Student: The target is an SgcJ/EcaC family oxidoreductase from Pseudomonadota: MSQDPVQVVMQMIKAWDDRDGDKIADLFTEDGVLHSMMIDPIKGRENIRPRMKFLVDNASYMKIEPRNIAVKGNTVFLERTDNFTFKGHSGKVPVVGVLEIRDGKVAEWREYYDRKELLEAMGVGEDF

The starting nanobody, numbered sequentially along its chain, is: QVQLQESGGGLVQAGGSLRLSCAASGTTSIIFAMGWYRQAPGKERELVAGIFDNGGTKYADSVKSRFTISRDNAKNTVYLQMNSLKPEDTAVYYCAADDLFRSGPAYWGQGTQVTVSS

The two are predicted to dock like this:
Amino acid sequence: MSQDPVQVVMQMIKAWDDRDGDKIADLFTEDGVLHSMMIDPIKGRENIRPRMKFLVDNASYMKIEPRNIAVKGNTVFLERTDNFTFKGHSGKVPVVGVLEIRDGKVAEWREYYDRKELLEAMGVGEDF
Amino acid sequence: QVQLQESGGGLVQAGGSLRLSCAASGTTSIIFAMGWYRQAPGKERELVAGIFDNGGTKYADSVKSRFTISRDNAKNTVYLQMNSLKPEDTAVYYCAADDLFRSGPAYWGQGTQVTVSS
Repeated sequence: MSQDPVQVVMQMIKAWDDRDGDKIADLFTEDGVLHSMMIDPIKGRENIRPRMKFLVDNASYMKIEPRNIAVKGNTVFLERTDNFTFKGHSGKVPVVGVLEIRDGKVAEWREYYDRKELLEAMGVGEDF
Repeated sequence: QVQLQESGGGLVQAGGSLRLSCAASGTTSIIFAMGWYRQAPGKERELVAGIFDNGGTKYADSVKSRFTISRDNAKNTVYLQMNSLKPEDTAVYYCAADDLFRSGPAYWGQGTQVTVSS
């Protein structure tokens, strides 16, 4: 039996809460895609890995708080608040993610959020 | 914005050495990797060396053991020490920086010419 898509997403949330950058990457398929929808996607598990490690290794706090989860087939819709302290800057950022699950892993993760809000919360004052 | 400023290029005899510098300014907190690319006439731009925020490095096979990348975090500056230079190392060298959000380098310097004479 294929693993429940919600359980895959809950494992991913735990990996973020644990600040385990390698586990975060390993929960993507080899060809996995991480895509913040206002910019170009990051394609491939091994391209995702160094970015995730950088993020979580520079965070002194990380807590993903789900608000609503909905499922259609192997697609999971996750509304949540990301709570973090990154390089001394604390934030609480609302995000909606859409995760496509394949073979017990995340094949694509589309992220919808306010770019300015996230960057400001991370201590980045410039637009991009 | 992140601005990258290269220095250290020039003309050198085969077998000689050069050190390139790249200083980053602006909002560098989301830069997780910096490195050097080069482009010779008629060729595609290629990765030469990169260094991650955690100190990990990578090199093109053609420059392994001859080139060394290093970083001074206090100055937000990356260096490329190029030893045992060969005429085929002749190229424009570009500093590049990768941010958390984009695939591939997000920022590029203007480039510095390295010319290795026989």

Tutor: Every structure and binding effect we discuss is computed rather than measured.

Student: What do the binder mutations I31Y in CDR1 and S103P in CDR3 do in the first round?

Tutor: Predicted binding is improved, and both carry forward. Position 31 only grazes target F54 with either side chain. S103 brushes target P41 and R51, whereas proline rests against target D40 and P41. Elsewhere, binder R102 replaces F101 against target I39, binder F52 leaves target P50, and binder L100 loses its backbone hydrogen bond to target R51. This round alone cannot credit either mutation.

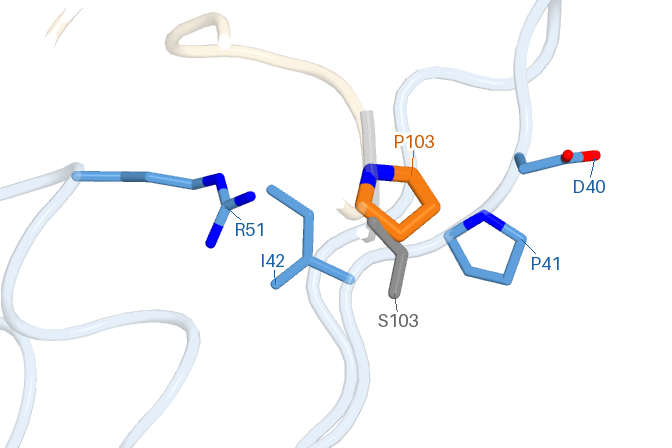
S103P, with the old side chain in gray, the new one in orange, and target D40, P41, I42 and R51 in blue. In every panel, a dashed line is a polar contact in that particular model; only those that persist from model to model count as bonds in the text.

Student: What about Y31I, keeping the proline?

Tutor: That is expected to help, giving the best design so far. Isoleucine still only grazes target F54, but binder L100 regains its bond to target R51, and binder F101 returns to target I39. S103P is now the only difference from the start, so it earns the credit for the net gain.

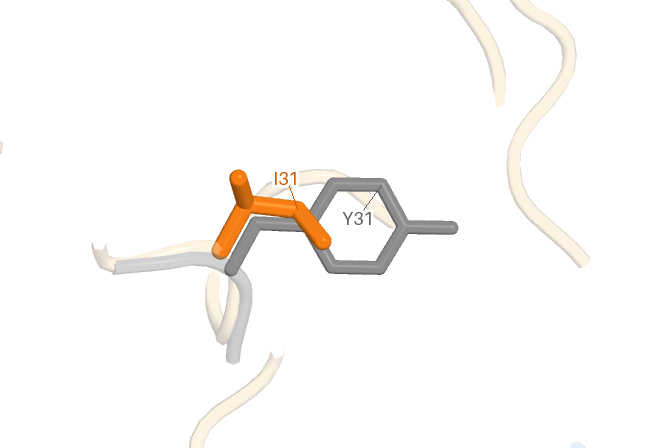
Y31I, with no target residue near enough to be drawn.

Student: How do S29T and D99Y fare together?

Tutor: They reduce predicted binding and are dropped. Threonine preserves the backbone hydrogen bond from position 29 to target K87. At 99, a small acidic residue skimming target R51 becomes a bulky ring lying against target F128. These contacts don't explain the loss, and either mutation could be responsible.

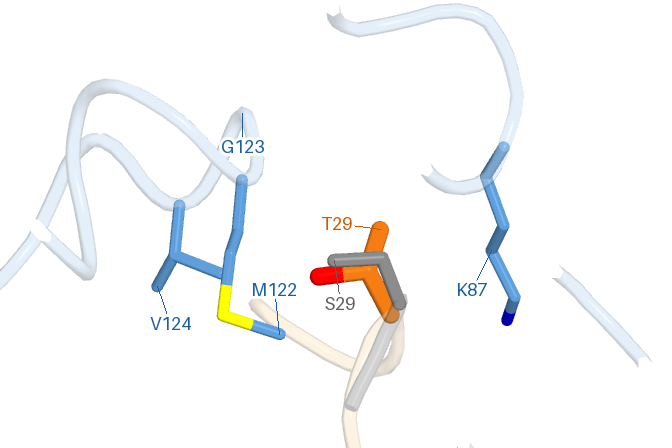
S29T beside target K87, M122, G123 and V124.

Student: And I30T, in CDR1?

Tutor: It is predicted to stabilize the complex, and joins S103P in the best design so far. Both side chains sit against target V124, so the contacts offer no clear reason. Perhaps the smaller, more polar threonine suits a partly exposed spot while its methyl group maintains the packing.

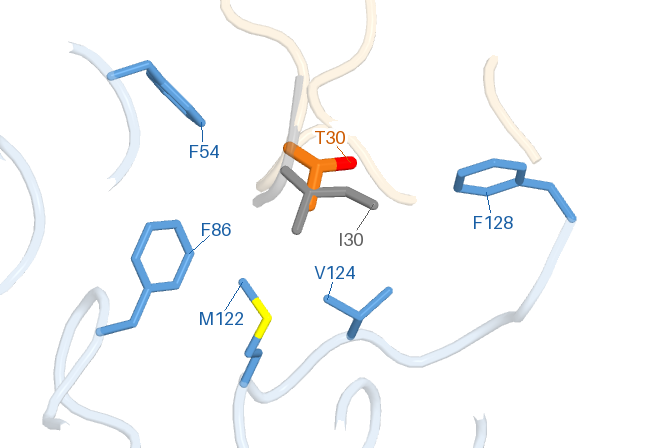
I30T with target F54, F86, M122, V124 and F128.

Student: What happens with L100K, in CDR3?

Tutor: Predicted binding is greatly reduced, so leucine stays. L100 nestles against target R51 and L55 and makes a backbone hydrogen bond to R51. With lysine, the binder cannot be placed reliably. A positive charge probably fits poorly between an arginine and a hydrophobic leucine.

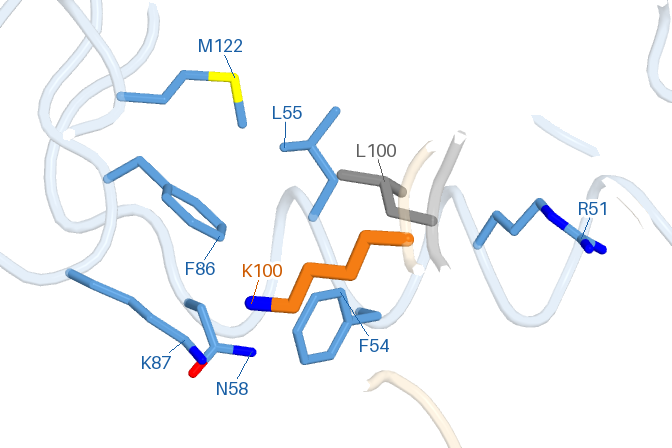
L100K, overlaid on the earlier design's pose, near target R51, F54, L55 and F86.

Student: Suppose S29E comes with F101V?

Tutor: The pair is expected to hurt badly, and neither is kept. Position 29 retains its backbone bond to target K87. F101 spans target I39, R115, L118, L119 and M122, whereas valine packs only against L119 and makes a backbone hydrogen bond to R115. Among other shifts, binder D53 loses its hydrogen bond to target N58. Valine may be too small for this largely hydrophobic patch, though the glutamate could also contribute.

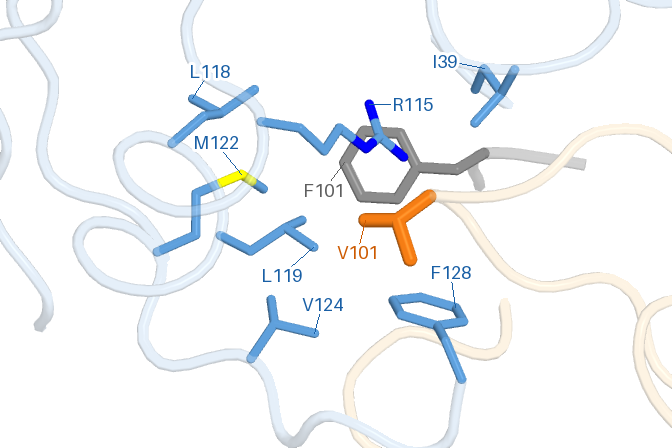
F101V among target I39, R115, L118, L119 and M122.

Student: What does P103G do?

Tutor: It is predicted to destabilize the complex severely, so proline remains. P103 now lies against target D40 and I42, while glycine merely brushes target R51. Binder D99 and L100 lose their backbone bonds to that arginine, and binder R102 comes close to the similarly charged target R115. Proline's ring plausibly supplies both packing and a restraint on CDR3 that flexible glycine lacks.

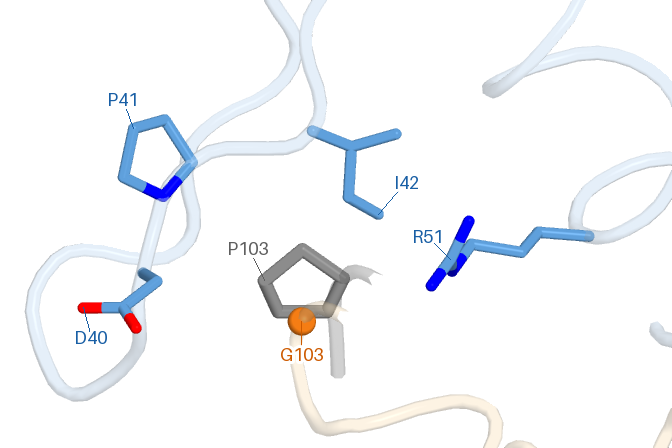
P103G with target D40, P41, I42 and R51.

Student: And Y107L, farther along CDR3?

Tutor: Predicted binding is reduced, and tyrosine is retained. Y107 has only a glancing contact with target F128, and leucine makes no consistent contact at all. So little interface is lost that the cause is unclear.

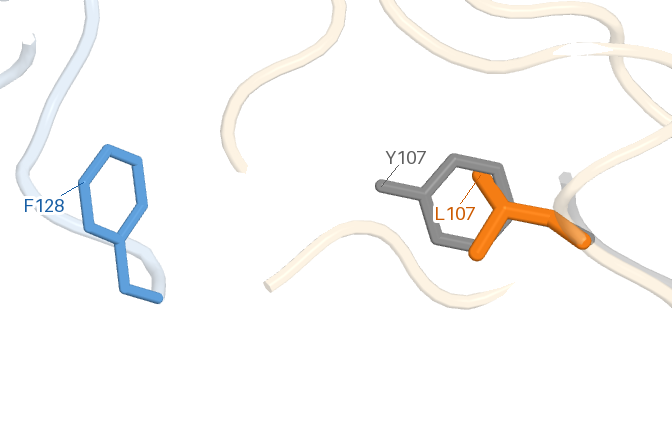
Y107L beside target F128.

Student: How does F32N, in CDR1, turn out?

Tutor: It is expected to hurt a great deal and is discarded. F32 lies across P50, R51 and F54 on a target helix, while the asparagine variant has no dependable modelled position. A short polar amide probably cannot replace a broad ring against proline, phenylalanine and the long arm of arginine.

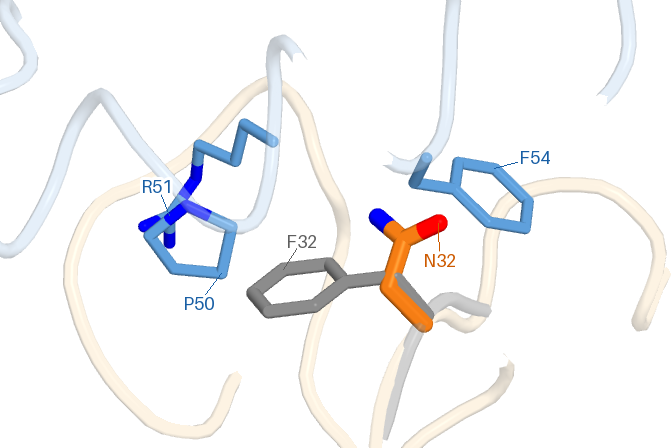
F32N, overlaid on the earlier design's pose, with target P50, R51 and F54.

Student: What about F101W?

Tutor: Predicted binding is essentially unchanged, so the best design so far keeps phenylalanine. Tryptophan covers the same target residues, I39, R115, L118, L119 and M122, and also reaches target F128. The patch seems to have room for a larger aromatic without rewarding it.

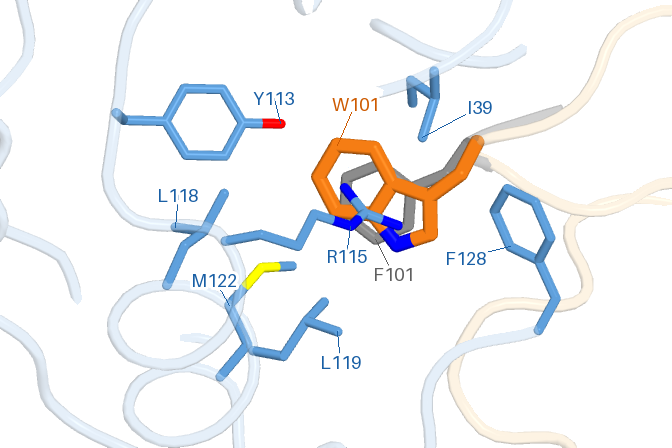
F101W among target I39, R115, L118, L119, M122 and F128.

Student: And P103S, restoring the starting residue?

Tutor: That reduces predicted binding, and proline stays. Serine only skims target D40, P41, I42 and R51, where proline fits snugly against D40 and I42. As with glycine, binder D99 and L100 lose their backbone bonds to target R51, supporting the idea that proline holds the loop in shape.

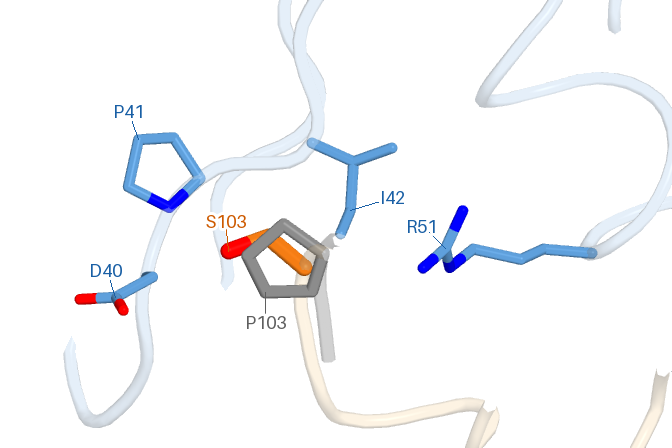
P103S with target D40, P41, I42 and R51.

Student: What comes of combining F32Y and R102A?

Tutor: Together they are predicted to destabilize the complex greatly, and both are dropped. Beforehand, F32 covers target P50, R51 and F54, while R102 leans on target F128 and makes a backbone bond to target R51. The variant's placement is too uncertain to read new contacts, and this round cannot divide the blame.

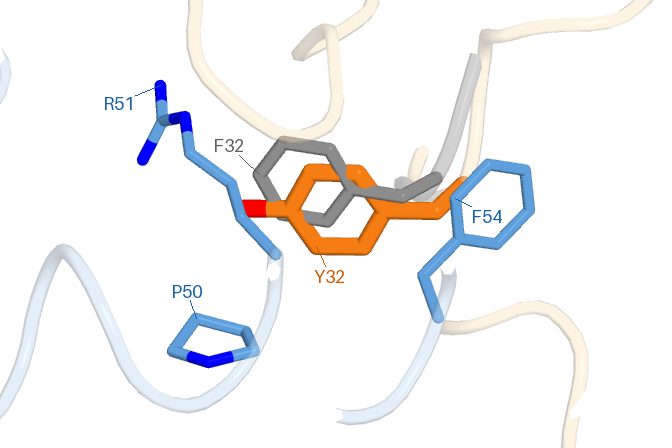
F32Y, with the variant overlaid on the earlier design's pose, near target P50, R51 and F54.

Student: What is the effect of I31F?

Tutor: Predicted binding is sharply reduced, so isoleucine remains. I31 hardly meets target F54, yet the phenylalanine variant has no reliable bound arrangement. Contacts don't account for that. Since tyrosine also fares worse than isoleucine here, an aromatic ring may disturb the shape of CDR1.

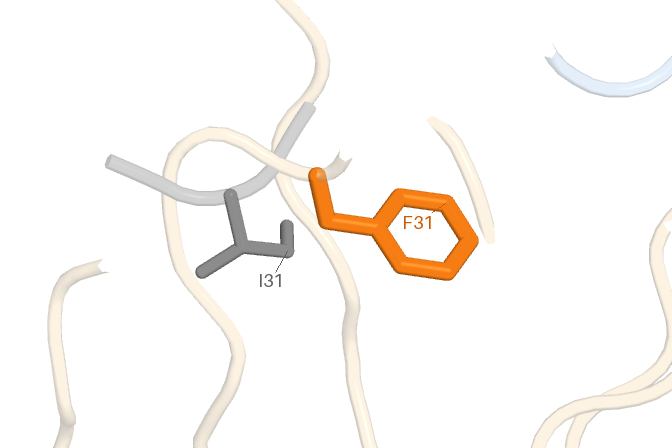
I31F, with no target residue close enough to appear.

Student: And L100F?

Tutor: It is expected to hurt severely and is not kept. Phenylalanine preserves leucine's backbone bond to target R51 and its packing against R51 and L55, and adds target M52 and F54. However, binder D99 loses its backbone bond to target R51. The larger ring may push the loop out of place, so touching more of the target need not help.

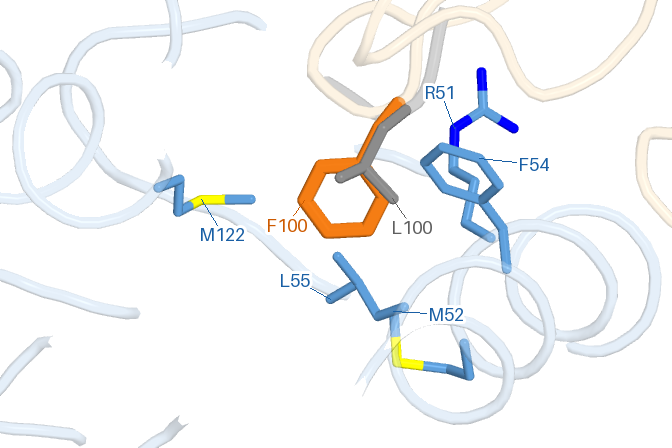
L100F with target R51, M52, F54, L55 and M122.

Student: How does F101G do?

Tutor: Predicted binding is much reduced, and phenylalanine stays. The ring's packing across target I39, R115, L118, L119 and M122 dwindles to faint contact with I39 and R115, and binder D99 loses its backbone bond to target R51. Alongside the valine and tryptophan results, this suggests the patch needs a large hydrophobic side chain.

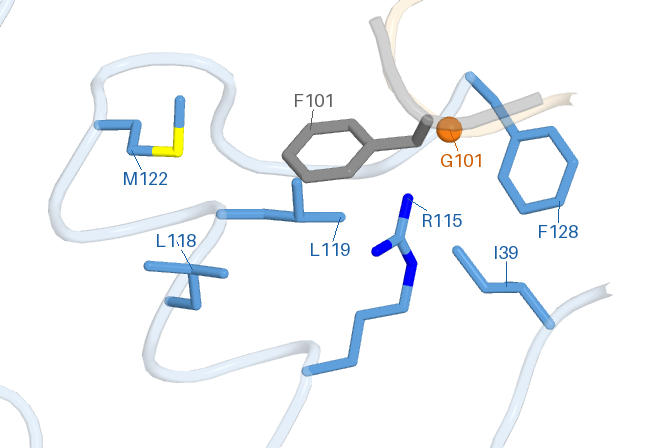
F101G among target I39, R115, L118, L119, M122 and F128.

Student: What about F32Y on its own?

Tutor: It is predicted to destabilize the complex, so it is left out. Tyrosine keeps the packing against target P50, R51 and F54 and adds a hydrogen bond to R51. That bond may not repay the cost of taking a hydroxyl out of water. The loss is milder than when R102A accompanies it, suggesting that R102A adds harm in that pair.

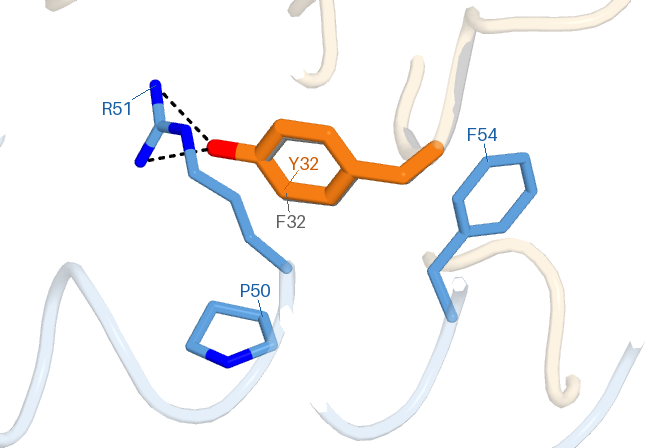
F32Y beside target P50, R51 and F54.

Student: Which design is best overall?

Tutor: The one from round four, carrying I30T and S103P. Its predicted binding is greatly improved over the start, and its interface is modelled with confidence.

Its sequence is: QVQLQESGGGLVQAGGSLRLSCAASGTTSTIFAMGWYRQAPGKERELVAGIFDNGGTKYADSVKSRFTISRDNAKNTVYLQMNSLKPEDTAVYYCAADDLFRPGPAYWGQGTQVTVSS

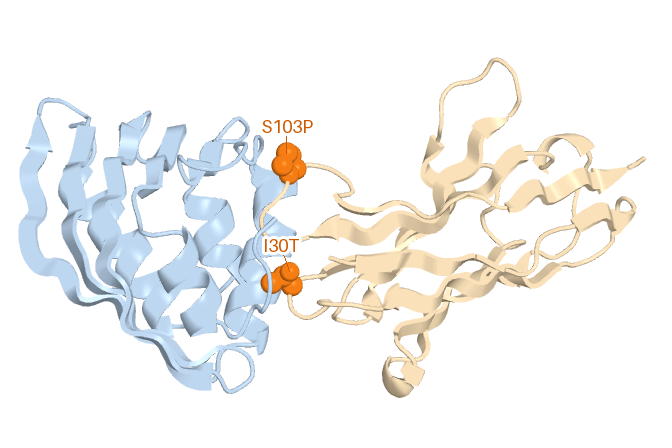
The whole final complex, with the target in pale blue, the binder in pale orange, and the side chains changed by I30T and S103P as orange spheres.

Student: So what does this target want from a binder?

Tutor: The predictions favor well-fitted hydrophobic side chains against its helices. That means phenylalanine at binder position 32 on target P50, R51 and F54, leucine at 100 on target R51 and L55, and a large aromatic at 101, either phenylalanine or tryptophan, on the patch around target L118, L119 and M122.

They also favor proline at binder position 103, which meets target D40 and I42 and appears to steady a CDR3 whose D99, L100 and R102 make backbone hydrogen bonds to target R51. Threonine at binder position 30, isoleucine at 31 and tyrosine at 107 are preferred for less clear reasons.

In the binder, the predictions argue against polar groups at 32, aromatics at 31, positive charge or extra bulk at 100, small residues at 101, and flexible replacements for the proline at 103.